The target was an Rrf2 family transcriptional regulator from Verrucomicrobiota.

Target sequence: MVKVSQKLEYACRAVVCLAKHYDGSTLVNLEDIAQQEDISASFLVQILNDLKRYGLVDSRRGKAGGYLLPRPPAKISLREVVQAIEPGLLTTPENCSGASGPAVNEIWRGLSKFVDERLGGLTLESMASETGEPMYFI

Starting nanobody, numbered sequentially along the chain: QVQLQESGGGLVQAGGSLRLSCAASGNTSSIFMTGWYRQAPGKEREFVAGILEGGTNYADSVKGRFTISRDNAKNTVYLQMNSLKPEDTAVYYCAAALRYKPDMYWGQGTQVTVSS

Backbone model:
């Protein structure tokens, strides 16, 4: 199982929350995100700052300030969120020495590529519009 | 592993335009995001505009006035800055984030000064 850090898991909740409120102009304040997604306000600030550093959230100052997505949720992939928050998640070993090293490395690179492609196919819109049952029925 | 070279800064009157360039060399195929950031004296460095796989993003303060674009043949990213205001005065930095790397790579910065 790929290990998802607490920071990445919280970041995913935060951006899905923003996707659910997205209309192109409406801001969601920090307290509302923290309450809806059960994330401490201080940790949420760190996460939102990291996302903002990569241009994946936008913020506005003032008493009516808050956060919004800079693009429609259908145009933001989970891959982009992972790259901003935990870029090492898909790192594969570079060591391919020994008679079997190249073949073993190719297997790991293939698996990493598959996960990378899957993350690129998951948009914030698809995650926010979840209406089905959990997949464990299958 | 990536080197970034900015150019195009200078002095301009309010309402004027400038075009910044960021030429990338080295391992450019690994770039996940190229962006522009700025830092005014006594302020923190802030995001201005970026190109990611899902499109372009802009800080609210520059939307409609600044345009980021890329020439892949030249490995160069541009920031077209129109309708410049005195509050746009800052050192502008180009930055690149590489896939699966935690650090950003930064250019040296170029000064933009907007006089009233």

All structures here were modelled, so every effect on binding should be read as a prediction rather than a measurement.

The first step, A59V with Y100G, left the nanobody's predicted hold on the target tighter than that of the starting design. Binder position 59, in CDR2, only grazed the target's Asp58, whether as alanine or valine. In CDR3, Tyr100 had lain against the target's Pro87 and Leu90 and hydrogen bonded to Asp116, with its backbone bonded to Gln83. Gly100 merely brushed Gln83, Pro87, Gly88 and Thr91. The contacts alone did not explain the gain, since the design gave up good-looking interactions. Glycine may have let the loop settle with less strain, though the two changes were not tested separately. Both were carried forward into the current lead.

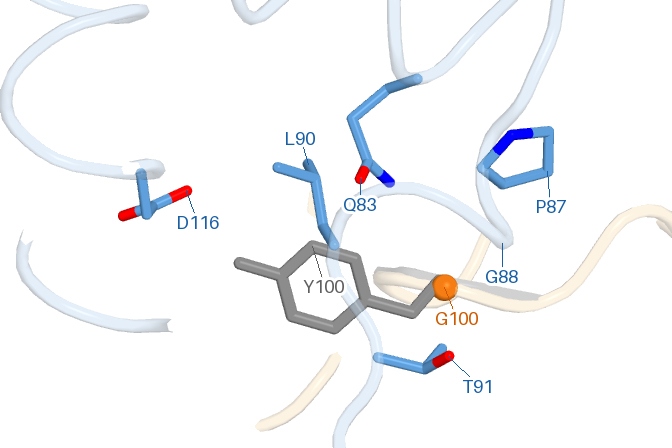
Y100G is shown near the target's Gln83, Pro87, Leu90 and Asp116, with the old side chain in gray, the new one in orange and target residues in blue. These views use one predicted model apiece and draw its polar contacts as dashes; only those that persist from model to model count as bonds in the text.

According to the model, the next change, P102Y, likely enhanced binding. Pro102 in CDR3 had made only glancing contact with the target's Tyr54 and Pro87. Tyr102 packed against Pro87, and its backbone formed a hydrogen bond to the target's Arg53. Aromatic rings stack well on proline, and removing the binder's own proline also freed its backbone, so either effect could have helped. Elsewhere, the binder's Arg99 gained a salt bridge to Asp116, while its Asn57 stopped packing on the target's Arg71 and gained a hydrogen bond to the backbone of Tyr54. As the only change in this step, Tyr102 could take the credit, and it joined the lead.

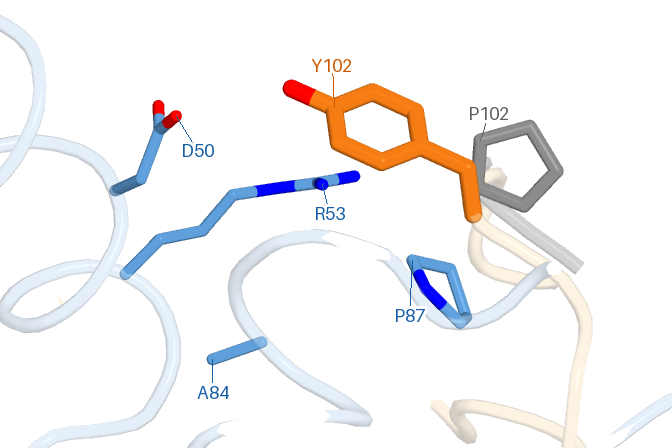
P102Y is shown with the target's Asp50, Arg53, Ala84 and Pro87.

With R99K and G100N in the sequence, predicted affinity was about the same as that of the current lead. Arg99 had paired with the target's Asp116 while sitting close to the like charge of Arg79. Lys99 did neither and only skimmed Gln83. Asn100 kept the backbone hydrogen bond to Gln83 that Gly100 was making by then, and its side chain added nothing evident. The binder's Tyr102 picked up packing on Gly88 but lost its backbone bond to Arg53. The gains and losses may simply have cancelled, and neither change was kept.

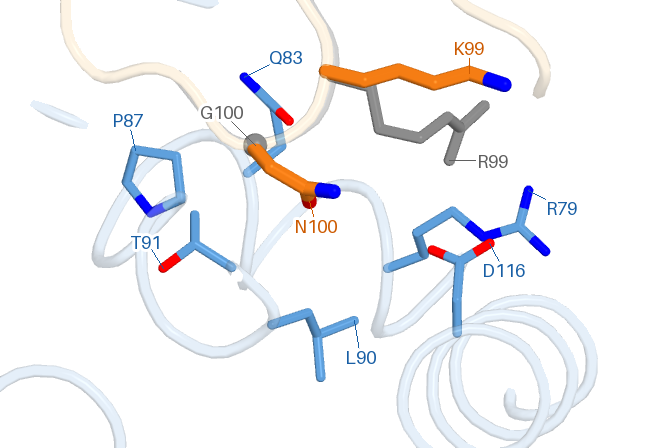
G100N and R99K are shown with the target's Arg79, Gln83, Pro87, Leu90 and Asp116.

The model estimated that R99K combined with K101R boosted binding. This time, with glycine still beside it, Lys99 retained the salt bridge to the target's Asp116 and also packed on Leu90, although it remained near Arg79. Lysine suited such a spot, having a hydrocarbon stem to lay against leucine and a charged tip to offer aspartate. Position 101 bonded to the target's Gln83 through its backbone, as either lysine or arginine. The Leu90 contact was the visible difference, but a contribution from Arg101 could not be excluded. Both changes entered the lead.

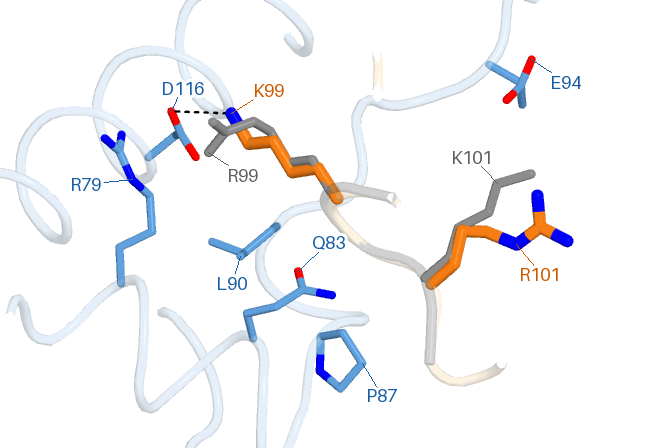
R99K and K101R are shown with the target's Arg79, Gln83, Leu90, Glu94 and Asp116.

A97G together with Y102D left the predicted hold far looser than in the current lead. The model could not place this variant with confidence, so only the old contacts offered clues. Ala97 in CDR3 had rested on the target's Tyr54, and Tyr102 had covered Pro87 while bonding to Arg53 through its backbone. Glycine removed the methyl group from the first contact, and aspartate put a short, charged side chain where a ring had been. Lost nonpolar packing was a plausible cause, and the lead stayed as it was.

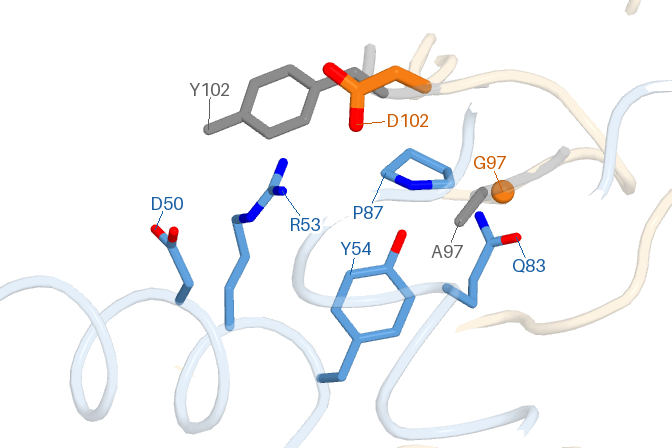
Y102D and A97G are shown on the earlier design's pose, with the target's Asp50, Arg53, Tyr54 and Pro87.

By the model's account, Y58W with V59I likely diminished binding. The binder's Tyr58 and Val59 had both been on the fringe, just reaching the target's Asp58. Trp58 did more, packing on the target's Gly55 and Arg71 and hydrogen bonding to the Gly55 backbone, while Ile59 lightly touched Pro70. However, the binder's Asn57 lost its bonds to the backbone of Tyr54 and Gly55, and the binder's Gly54 lost its bond to Arg71. The bulkier pair seemed to have displaced a well-fitted polar network in CDR2, and it was dropped.

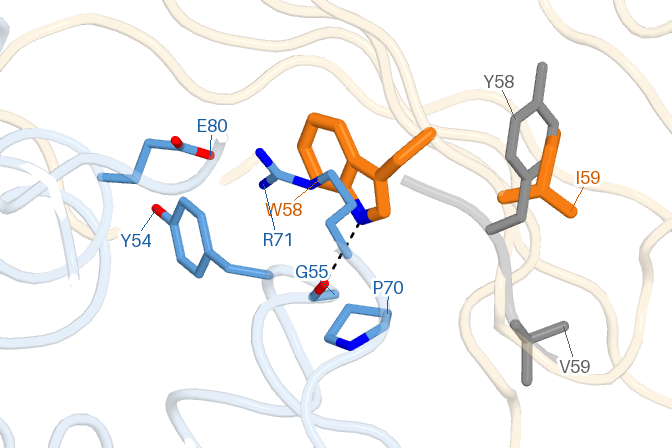
Y58W and V59I are shown with the target's Tyr54, Gly55, Pro70 and Arg71, the old binder being laid onto the new pose.

Once K99R and Y102F were in the sequence, computed affinity was far lower, and no reliable binding mode emerged. Lys99 had engaged the target's Leu90 and Asp116, and Tyr102 had engaged Arg53 and Pro87. Those contacts hardly accounted for so large a fall. Arginine had served at position 99 in earlier leads, and phenylalanine should in principle have preserved both the ring packing and the backbone bond. The tyrosine hydroxyl may have mattered more than it appeared to, but this pair could not establish that. The lead kept Lys99 and Tyr102.

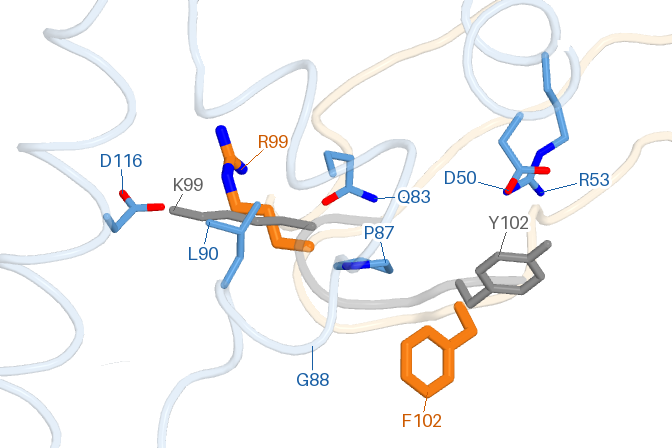
Y102F and K99R are shown on the earlier design's pose, with the target's Arg53, Pro87, Leu90 and Asp116.

The model estimated that F32Y with G55Y greatly diminished binding. It found no convincing placement for the variant. Phe32 in CDR1 had lain across Arg79, Glu80 and Gln83 on a target helix, and the binder's Gly55 in CDR2 had been just within reach of Arg71. One change added a hydroxyl to a ring that was already well packed. The other put a large side chain next to the CDR2 hydrogen bonds, where the backbone may have needed glycine's freedom. Either could have upset the fit, and both were set aside.

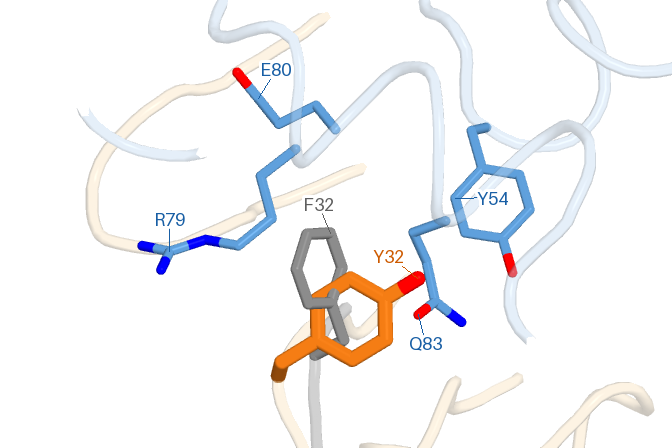
F32Y is shown on the earlier design's pose, with the target's Tyr54, Arg79, Glu80 and Gln83.

M33F together with M104F left the modelled hold tighter than in the current lead. Met33 in CDR1 had packed on the target's Tyr54, and Met104 in CDR3 on both Arg53 and Tyr54. The phenylalanines kept the same partners, and the binder's Leu52 now reached Tyr54 as well. Flat, rigid rings can fit well against a tyrosine and along an arginine, and they give up less flexibility on binding than methionine does. A snugger enclosure of Tyr54 was therefore a reasonable explanation, though each ring's share was unknown. Both were carried forward.

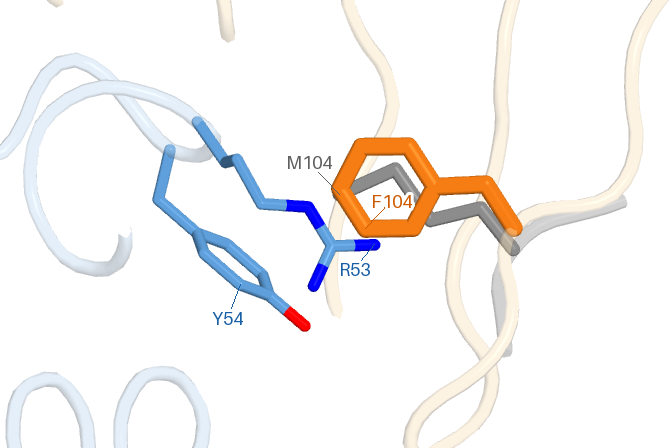
M104F is shown with the target's Arg53 and Tyr54.

The prediction for L98I with G100A was that binding likely weakened a great deal. Leu98 and Gly100 had each bonded to the target's Gln83 through the backbone, and both bonds disappeared. Ile98 only grazed Pro87, and Ala100 made a backbone-to-backbone bond with that proline instead. The binder's Thr56 gained a bond to Arg71, but Phe32 moved off Arg79 and Glu80 onto Tyr54 and Pro87, and Leu52 lost Tyr54. Isoleucine branches close to the backbone and alanine is more restricted than glycine, so these modest changes may have reshaped CDR3 enough to shift the binder. Neither was retained.

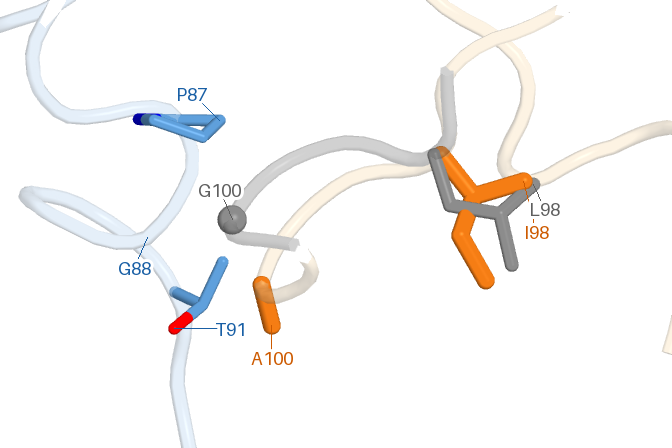
G100A and L98I are shown with the target's Pro87, Gly88 and Thr91, the old binder being laid onto the new pose.

With F32Y alone in the sequence, expected affinity was lower than that of the current lead. Tyr32 still packed on the target's Arg79 and Gln83, but it lost the contact that Phe32 had made with Glu80, and its hydroxyl found no partner there. This site apparently preferred a plain ring, despite the polar residues lining it. The milder loss suggested that G55Y had contributed to the earlier collapse, although the lead had changed in between. Phe32 stayed.

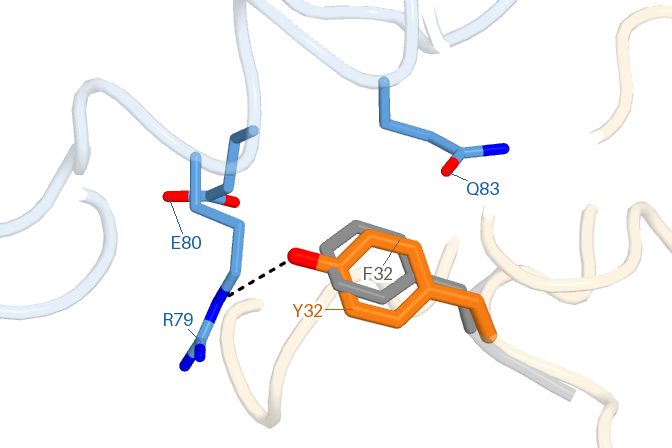
F32Y is shown with the target's Arg79, Glu80 and Gln83.

The model estimated that L52F paired with G100N sharply reduced binding. Leu52 in CDR2 had fitted among the target's Tyr54, Leu56 and Glu80, and Phe52 kept those neighbours while extending to Gln83. Asn100 traded the backbone bond to Gln83 for one to the backbone of Pro87. Much as in the Ala100 variant, the binder's Phe32 slid from Arg79 and Glu80 to Tyr54 and Pro87, and Thr56 bonded to Arg71. Its Glu53 also lost a hydrogen bond to the target's Ser77. Since Asn100 had been tolerated in an earlier pair, crowding by Phe52 was the likelier cause, though unproven. The lead was unchanged.

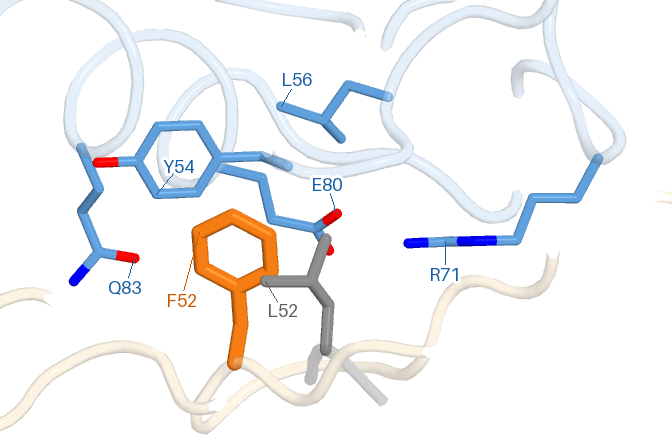
L52F is shown with the target's Tyr54, Leu56, Glu80 and Gln83.

Y102P with F104R left the predicted hold far looser, and the model settled on no trustworthy arrangement. In the current lead, Tyr102 packed on the target's Arg53 and Pro87 and bonded to Arg53 through both backbone and side chain, while Phe104 lay on Arg53 and Tyr54. The variant removed both rings, reversed the earlier P102Y gain and would have put a positive charge beside Arg53. That probably left this part of the target with little to grip, and the pair was discarded.

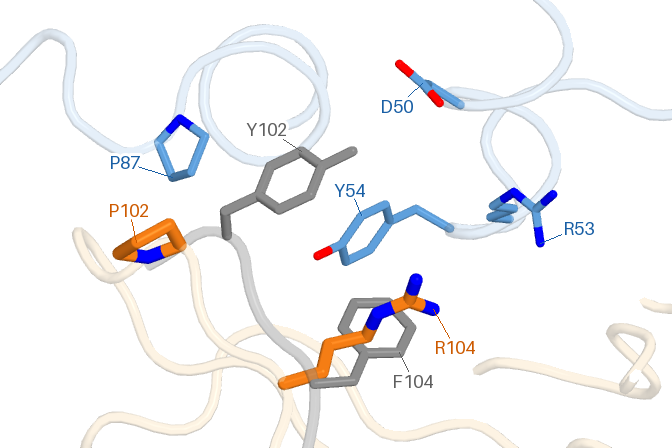
F104R and Y102P are shown with the target's Asp50, Arg53, Tyr54 and Pro87.

From what the model indicated, G100Y with F104R likely diminished binding severely. Tyr100 kept the backbone bond to the target's Gln83, added another to Thr91, packed on Leu90 and Asp116, and hydrogen bonded to Asp116. Tyr102 also gained packing on Gly88. Against that, the binder's Lys99 lost Leu90, Arg101 lost Gln83 and Leu52 lost Tyr54. Arg104 gave up the packing of Phe104 and sat close to the like charge of the target's Arg53. Repulsion there and competition between Tyr100 and Lys99 could both have contributed, and neither change was kept.

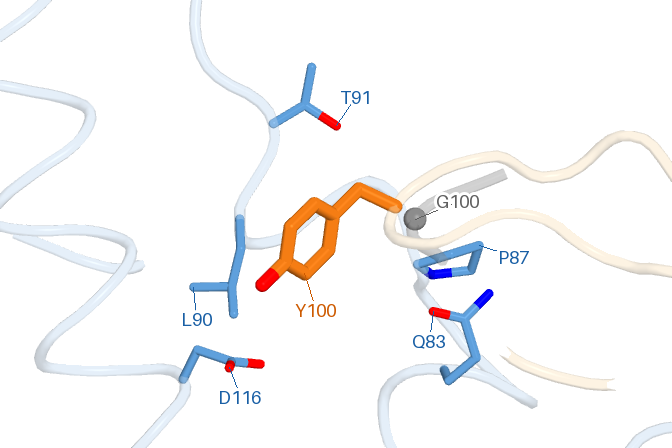
G100Y is shown with the target's Gln83, Leu90, Thr91 and Asp116.

Once L52Y and F104R were in the sequence, predicted affinity was far lower than that of the current lead, with no dependable placement on the target. Tyr52 would have had to fit a larger, partly polar side chain into the space Leu52 occupied among the target's Tyr54, Leu56 and Glu80. Arg104 again replaced a ring that had covered Arg53 and Tyr54. Every variant carrying Arg104 had fared very badly, as had both with a ring at position 52, but neither change was ever tested alone. This pair was also rejected.

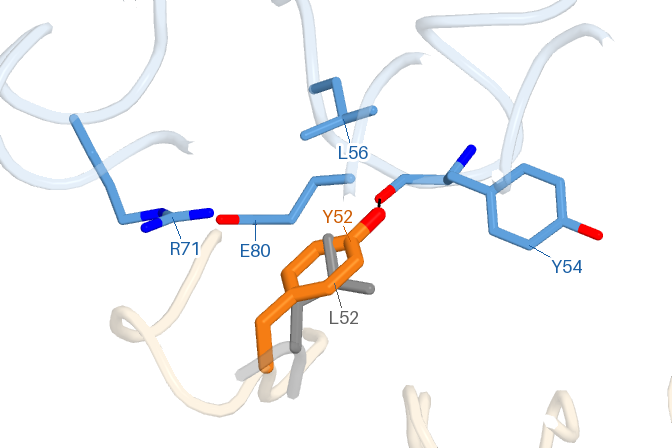
L52Y is shown with the target's Tyr54, Leu56, Arg71 and Glu80.

The best design overall was thus the lead reached with M33F and M104F, which also carried A59V, R99K, Y100G, K101R and P102Y. Its interface was modelled with confidence, and it was predicted to bind far better than the starting nanobody.

Final sequence: QVQLQESGGGLVQAGGSLRLSCAASGNTSSIFFTGWYRQAPGKEREFVAGILEGGTNYVDSVKGRFTISRDNAKNTVYLQMNSLKPEDTAVYYCAAALKGRYDFYWGQGTQVTVSS

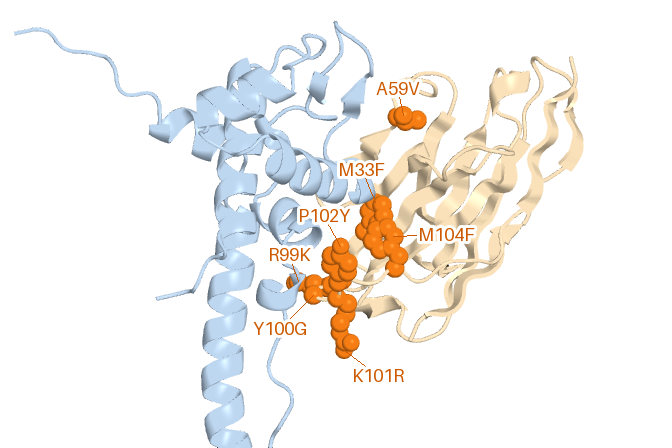
The whole final complex is shown with the target in pale blue, the binder in pale orange and the side chains that differ from the start as orange spheres.

Taken together, the predictions favored nonpolar and aromatic cover for the target's Arg53 and Tyr54, supplied by the binder's Phe33, Phe47, Leu52, Ala97 and Phe104. They favored tyrosine at 102, spanning Arg53 and Pro87, and phenylalanine at 32, across Arg79, Glu80 and Gln83. These two preferences were the only ones backed by single changes. In CDR3, the best design had a backbone able to bond to Gln83 from Leu98, Gly100 and Arg101, with Lys99 reaching Leu90 and Asp116. Polar anchors completed the site: the binder's Tyr37 held the Arg53 backbone, Glu53 met Ser77 and Arg79, Gly54 and Asn57 bonded to Arg71 and nearby residues, and Asp60 paired with Arg60.

The predictions argued against a hydroxyl at 32 and, less directly, against a positive charge at 104, rings at 52, added bulk at 55, 58 and 59, and the loss of Ala97 or Tyr102. Glycine was the safest choice at 100. Above all, new contacts tended not to pay when they came at the cost of the CDR2 hydrogen bonds or the hold of CDR3 on Gln83.